Tail terminator minibinder: sixteen pairs of swaps, one question at a time

The target is Tail terminator, and the sequence shown may be only one domain of it.

Target sequence: MAFTTSAEVVAALGLHLASDELVEYLDDPEAMFTGEPDRLAYVDGLLPPDPDTCLSVVVTRDDRERDPYNPDIDVRLRARAAVDASKTADDWLDGIFAHLHVPDHVARKQMWPGGVRVLDVRRVMRALSFEDSNGRTVRADDYRITLNPRSE

Starting binder sequence: SFKEALERLIEMIENLIESGGYSAEFMDFLRKMLSQVKDMLSSGDEVSEEEIDDLPHAISVEMNQ

Predicted complex (target, then binder):
Amino acid sequence: MAFTTSAEVVAALGLHLASDELVEYLDDPEAMFTGEPDRLAYVDGLLPPDPDTCLSVVVTRDDRERDPYNPDIDVRLRARAAVDASKTADDWLDGIFAHLHVPDHVARKQMWPGGVRVLDVRRVMRALSFEDSNGRTVRADDYRITLNPRSE
Amino acid sequence: SFKEALERLIEMIENLIESGGYSAEFMDFLRKMLSQVKDMLSSGDEVSEEEIDDLPHAISVEMNQ
Repeated sequence: MAFTTSAEVVAALGLHLASDELVEYLDDPEAMFTGEPDRLAYVDGLLPPDPDTCLSVVVTRDDRERDPYNPDIDVRLRARAAVDASKTADDWLDGIFAHLHVPDHVARKQMWPGGVRVLDVRRVMRALSFEDSNGRTVRADDYRITLNPRSE
Repeated sequence: SFKEALERLIEMIENLIESGGYSAEFMDFLRKMLSQVKDMLSSGDEVSEEEIDDLPHAISVEMNQ
């Protein structure tokens, strides 16, 4: 069956970013992040109290009706960086943008881990950054991931 | 602290208002948001990290419309 769930997209995104050493992705819900500052701890859900350097991924839209062959999954990528870290949330998310965003008029079909076929990835909103109550930098950008689960 | 975070958010909003050059609709949004954050600060009620983090994102969404 050529149906890719939103949860599968979030897992595939995490594995994709991990393959380029941007995030630490954990398959096992009981495993613990190493807490290394050179990778974002990848979390499907809200930002946890720890580790400080973390990427929260939440699905904000799942549109299968406009184009059932090429559905859109929107995700909010919220990065947080530790106080005094060499890379701020801005630095992390600008790097993720350079990695994920497909320029206009470029065809870049991709296969993400788990057999998830991706037709297009766009950042649709770049947000203002801020410091949280603990002085950690935070920013949340919105992305649209267009799938191509049927190779037609 | 939450109070310091809210004060920084107030300063951010005030700076956006002062810079000008935005639509009347966005300026109205900023003034409403400023009032809301000032009320949060003065109430002394505990504010979650998500509430604080969501406010800059909400401003950003409105700014890009």

Every structure and every binding outcome described here is a computer prediction, not a laboratory measurement.

1. The parent is always the best design so far, which here is the starting binder. Does the M12Q + H57F candidate, with one swap in helix 1 and one in helix 3, lose affinity for the target? Result: Yes, a large loss of affinity is predicted, and the parent stays. In the parent, M12 packs against the target's F130, while H57 hydrogen-bonds to the target's R76 and D142 and packs on R76, M125 and A140. The candidate has no dependable modelled placement on the target, so its new contacts cannot be read. Polar Q12 may suit greasy F130 less well than methionine, but the two swaps come together and neither can be singled out.

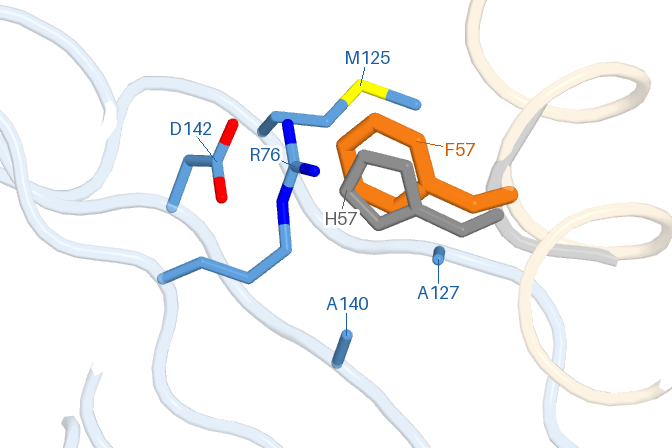
Close-up of H57F, with the old side chain in gray, the new one in orange and the target's R76, M125, A127, A140 and D142 in blue. Only one of the repeated predictions is pictured each time, with dashes for its possible hydrogen bonds; the discussion ignores those that don't recur across predictions.

2. I'd be much obliged if you could tell me whether S1K + H57F, at the binder's first residue and in helix 3, improves its affinity for the target. Result: No, affinity is predicted to drop, and the parent stays. F57 gives up the histidine's hydrogen bonds to the target's R76 and D142, though it still packs on both, on M125 and A140, and now on A127. S1 pairs backbone to backbone with the target's S133; K1 instead packs on S133 and hydrogen-bonds to N134. Contacts from the binder's F2, E49 and S60 also thin out. The loss probably reflects this wider loosening, and it cannot be pinned on either swap.

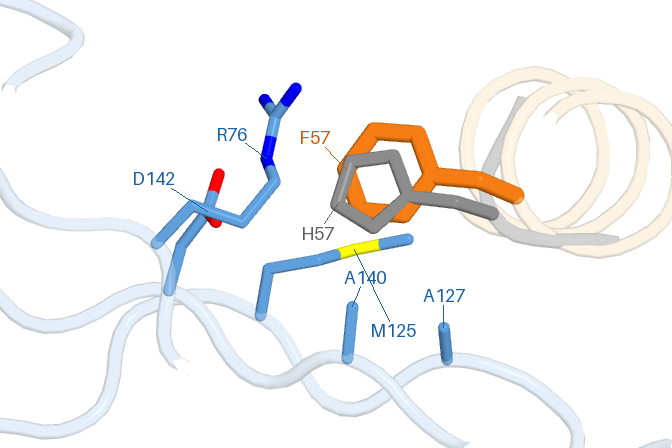
Close-up of H57F beside the target's R76, M125, A127, A140 and D142, this time modelled together with S1K.

3. Is binding lost with R8E + E49Q, one swap in helix 1 and one in helix 3? Result: Yes, binding is predicted to decline, and the parent stays. R8 forms a salt bridge with the target's E131, packs on F130 and hydrogen-bonds to the backbone of D132. E8 loses all of that and sets a negative charge near E131's own. Q49 keeps the packing on the target's D132 and the hydrogen bonds to S133 that E49 makes. The charge reversal at position 8 is therefore the likelier cause, though the swaps are not tested apart.

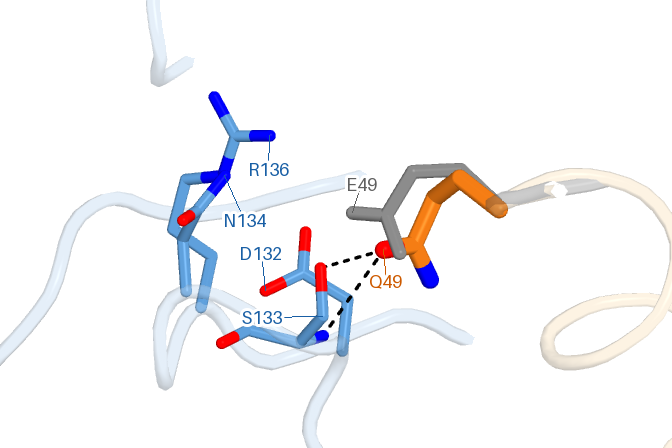
Close-up of E49Q and the target's D132, S133, N134 and R136.

4. Would one anticipate the F2E + E50D candidate, changed near the start of helix 1 and in helix 3, to bind the target less well than the parent? Result: No, comparable binding is anticipated from the prediction, and the parent stays. F2 packs on the target's S133, and E2 makes only slight contact there. D50 keeps its negative charge and still packs on the target's L46. The phenylalanine's single contact may simply be worth little.

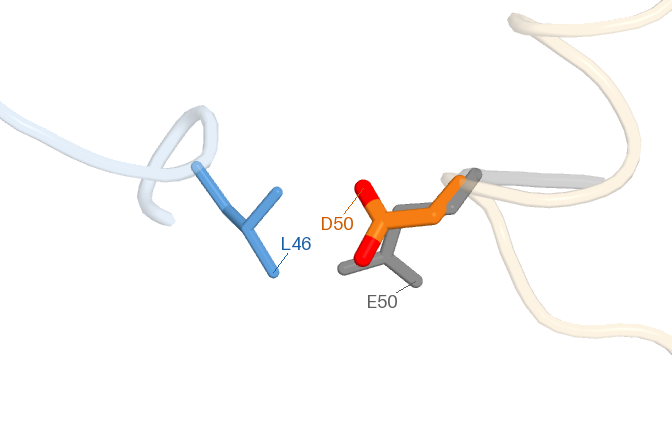
Close-up of E50D and the target's L46.

5. Comment on whether P56V + H57F, two neighbouring swaps in helix 3, favours or disfavours binding to the target. Result: It is predicted to favour binding, and this candidate becomes the new parent. P56 packs on the target's F130; V56 packs there and on L128 too. F57 trades the histidine's hydrogen bonds to R76 and D142 for broader packing that takes in A127. Nearby, the binder's D53 takes over from D54 the salt bridge with the target's R78. More nonpolar contact is a reasonable explanation, but it belongs to the pair, not to either swap alone.

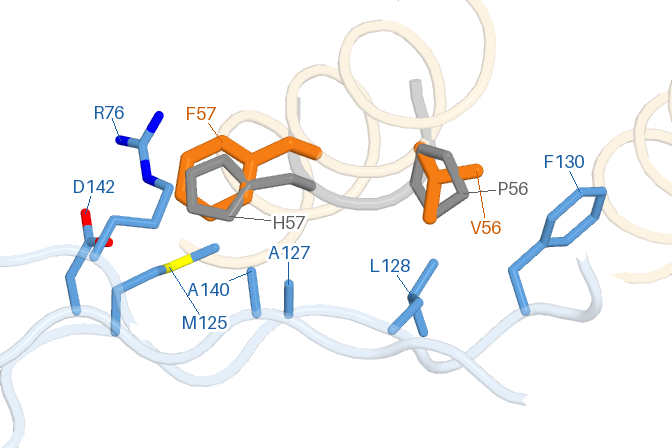
Close-up of P56V and H57F with the target's R76, M125, A127, L128, F130, A140 and D142.

6. Does the M12L + L16A candidate, with both swaps in helix 1, lose affinity for the target? Result: Yes, a large loss is predicted, and the parent, now carrying V56 and F57, stays. M12 packs on the target's L128, and L12 packs there and on F130. L16 only grazes L128, and A16 has no lasting contact. The binder's N64 even gains a hydrogen bond to the backbone of the target's R126. These contacts do not explain so large a drop.

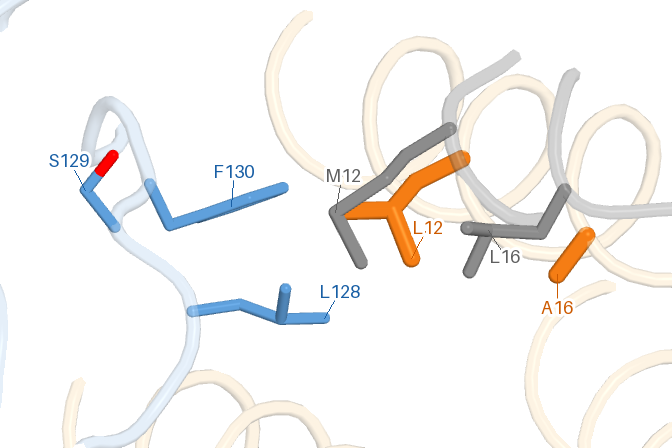
Close-up of M12L and L16A near the target's L128, S129 and F130.

7. I'd be much obliged if you could tell me whether R8H + E49L, in helices 1 and 3, improves the affinity of this binder for the target. Result: No, affinity is predicted to drop by a large margin, and the parent stays. R8 holds the target's E131 through a salt bridge and hydrogen-bonds to the backbone of E131 and D132. E49 hydrogen-bonds to S133, side chain and backbone, despite sitting near the like charge of D132. The candidate has no trustworthy modelled placement. Histidine is mostly uncharged at neutral pH and leucine cannot hydrogen-bond through its side chain, so both swaps plausibly hurt.

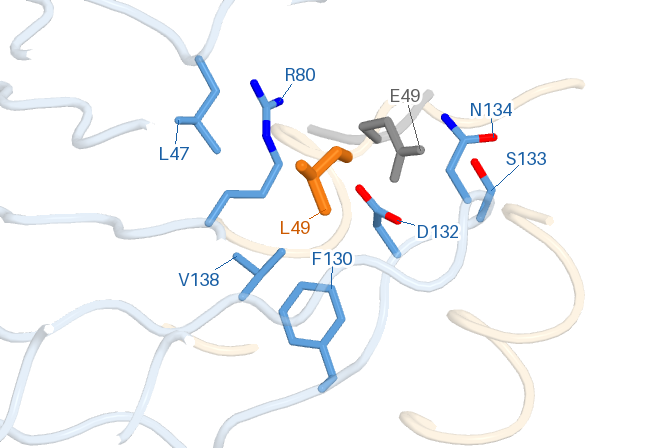
Close-up of E49L and its surroundings on the target, including F130, D132, S133, N134 and V138.

8. Is binding lost with R8Y + D53E, again one swap in helix 1 and one in helix 3? Result: Yes, binding is predicted to decline greatly, and the parent stays. R8 pairs with the target's E131, and D53 forms a salt bridge with the target's R78. The model finds no settled position for the candidate, so no new contacts can be described. Tyrosine brings no positive charge to E131, which may matter. E53 keeps the negative charge in a longer side chain, and its share of the loss is unknown.

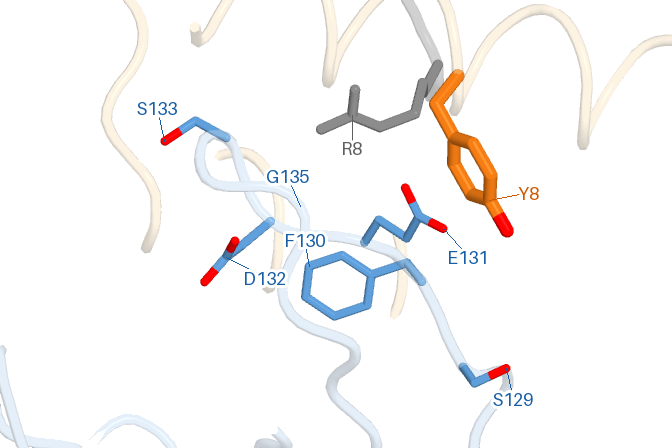
Close-up of R8Y and the target's S129, F130, E131, D132, S133 and G135.

9. Would one anticipate the R8S + S60T candidate, with swaps in helices 1 and 3, to bind the target less well than the parent? Result: Yes, much weaker binding is anticipated from the prediction, and the parent stays. S8 is too short and uncharged to replace R8's salt bridge with the target's E131. S60 packs on the target's A127 and hydrogen-bonds to the backbone of L128. Threonine could in principle make such a bond too, but the predicted complex is too uncertain to show whether it does. Losing the arginine is the likelier cause, though this pair does not prove it.

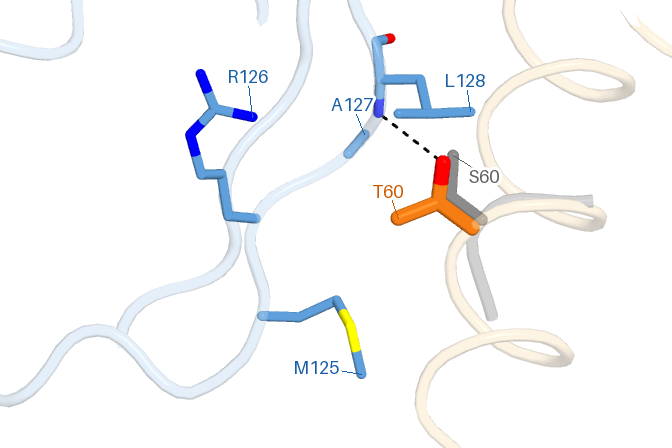
Close-up of S60T and the target's M125, R126, A127 and L128.

10. Comment on whether D53S + V56I, both in helix 3, favours or disfavours binding to the target. Result: It is predicted to disfavour binding strongly, and the parent stays. D53 packs on the target's R78 and forms a salt bridge with it; S53 only brushes R78 and F130. I56 packs on L128 and F130 just as V56 does. The lost charge pair may contribute, but the contacts do not account for the full size of the drop.

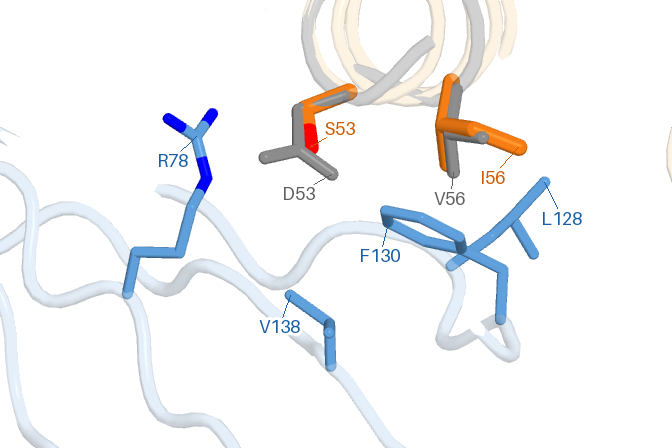
Close-up of D53S and V56I with the target's R78, L128, F130 and V138.

11. Does the L16M + D53S candidate, changed in helices 1 and 3, lose affinity for the target? Result: Yes, affinity is predicted to be lost, and the parent stays. M16 packs on the target's L128, where L16 makes only passing contact. S53 swaps the salt bridge with R78 for a hydrogen bond, and packs on R78 and F130. Elsewhere, the binder's A5 leaves S133, and R8 loses its packing on F130 and one backbone hydrogen bond, to E131. The weakening may come from these losses together, and neither swap can be blamed alone.

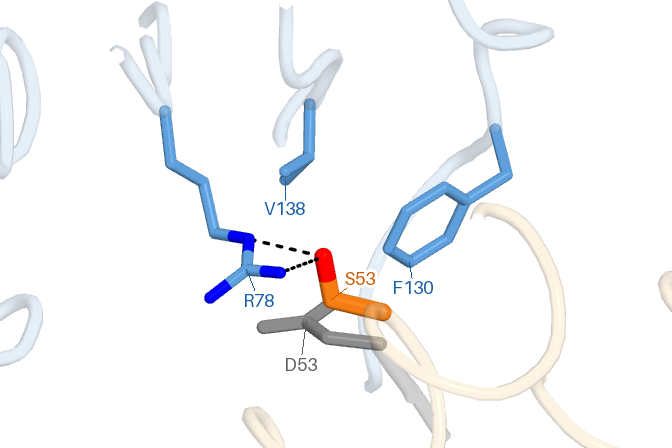
Close-up of D53S and the target's R78, F130 and V138.

12. I'd be much obliged if you could tell me whether M12Q + E49D, in helices 1 and 3, improves the affinity of this binder for the target. Result: Yes, affinity is predicted to improve, and this candidate becomes the new parent. M12's packing on the target's L128 gives way to a hydrogen bond from Q12 to the backbone of S129. D49 keeps every contact of E49, including the hydrogen bonds to S133 and the like charge near D132. The binder's D53 now also packs on F130, while A5 and R8 lose some contacts. The new polar bond may help, but the pair shares the credit.

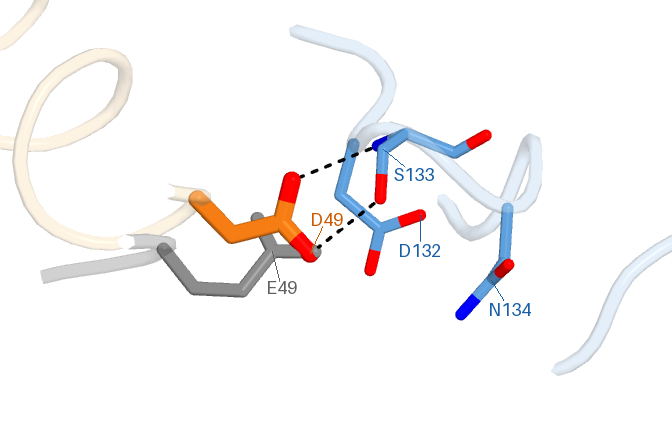
Close-up of E49D and the target's D132, S133 and N134.

13. Is binding lost with F2W + F29Y, one swap in helix 1 and one in helix 2? Result: No, it is predicted to be gained, and this candidate becomes the new parent. F2 packs on the target's S133, yet W2 makes only slight contact with it. Residue 29 has no lasting contact with the target before or after. The contacts therefore do not explain the gain, and nothing here separates the two swaps.

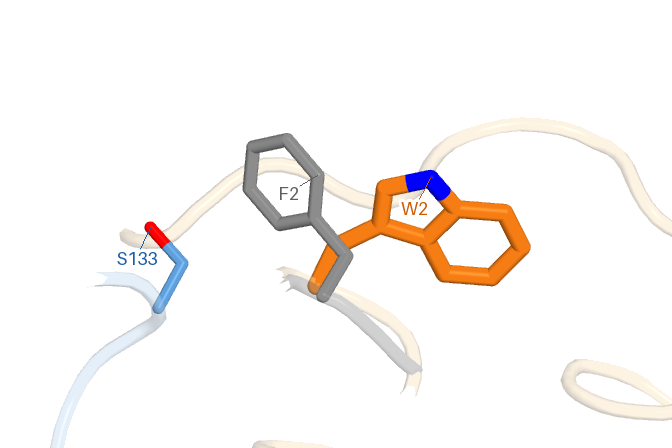
Close-up of F2W and the target's S133.

14. Would one anticipate the E4D + I52L candidate, changed in helices 1 and 3, to bind the target less well than the parent? Result: No, comparable binding is anticipated from the prediction, and the parent stays. Position 4 has no lasting contact with the target, and its charge is unchanged. I52 packs on the target's F130; L52 does the same and also touches D132. Leucine and isoleucine are similar in size and greasiness, which fits the even outcome.

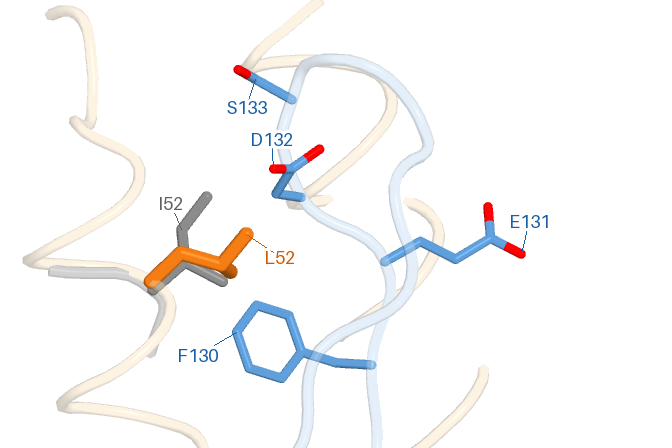
Close-up of I52L and the target's F130, E131, D132 and S133.

15. Comment on whether I52L + D53S, adjacent swaps in helix 3, favours or disfavours binding to the target. Result: It is predicted to do neither, and the parent stays. L52 again packs on the target's F130 and D132. D53 has a salt bridge with R78 and packs on R78 and F130, while S53 keeps only the F130 packing. The binder's D49 also stops packing on S133. Why these losses carry no predicted cost is not clear from the contacts; in this parent, the R78 salt bridge may matter less than it appears to.

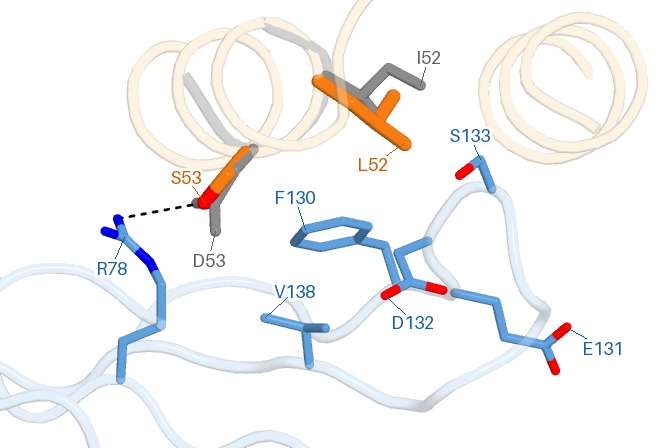
Close-up of I52L and D53S with the target's R78, F130, E131, D132, S133 and V138.

16. Does the E7R + E18A candidate, with both swaps in helix 1, lose affinity for the target? Result: No, affinity is predicted to be preserved, and the parent stays. Neither position has lasting contact with the target before or after, even though E7R reverses a charge. Distance from the target is the simplest explanation.

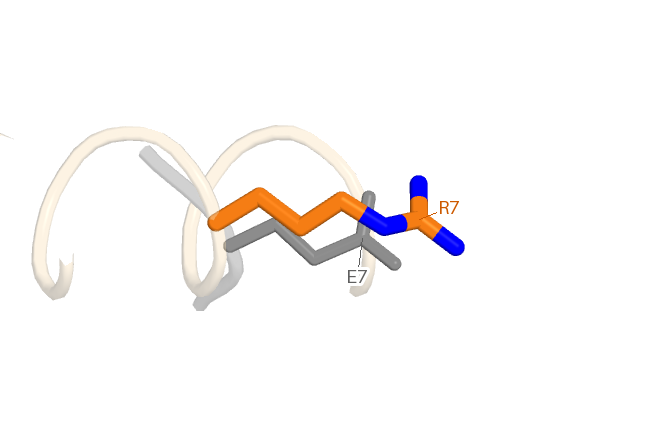
Close-up of E7R, with no target residue near enough to be drawn.

The best design overall is the parent set by F2W + F29Y. It carries F2W, M12Q, F29Y, E49D, P56V and H57F, and its predicted binding is far better than that of the starting binder.

Final binder sequence: SWKEALERLIEQIENLIESGGYSAEFMDYLRKMLSQVKDMLSSGDEVSDEEIDDLVFAISVEMNQ

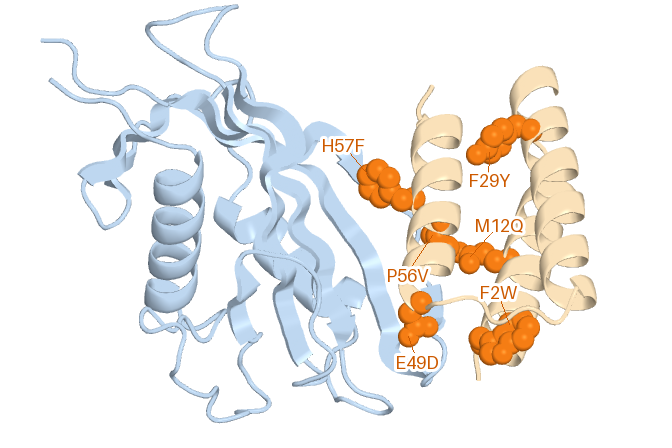
The whole final complex, with the target in pale blue, the binder in pale orange and the side chains that differ from the start as orange spheres.

What does this target want from a binder? The predictions favor an arginine at position 8, facing the target's E131. Glutamate, histidine, tyrosine and serine all come out worse there, though always alongside a second swap. At position 49 they favor a short acid that hydrogen-bonds to the target's S133. Aspartate appears in an improved pair, while glutamine and leucine appear in losing ones.

Positions 52, 56 and 57 call for nonpolar side chains against the target's F130, L128, A127 and A140. Isoleucine and leucine look interchangeable at 52. Valine at 56 and phenylalanine at 57 succeed together, but H57F also appears in two losing pairs, so its partners matter. S60 is best left alone, since its only tested swap comes in a pair that fails badly.

Position 12 depends on context: glutamine sits in one losing pair and one improved pair. An aspartate at 53 can pair with the target's R78, but serine there ranges from neutral to much worse. Tryptophan at 2 comes with an unexplained gain. Avoid removing the positive charge at 8 or putting a greasy side chain at 49, and expect little from swaps that never reach the target, such as those at 4, 7 and 18.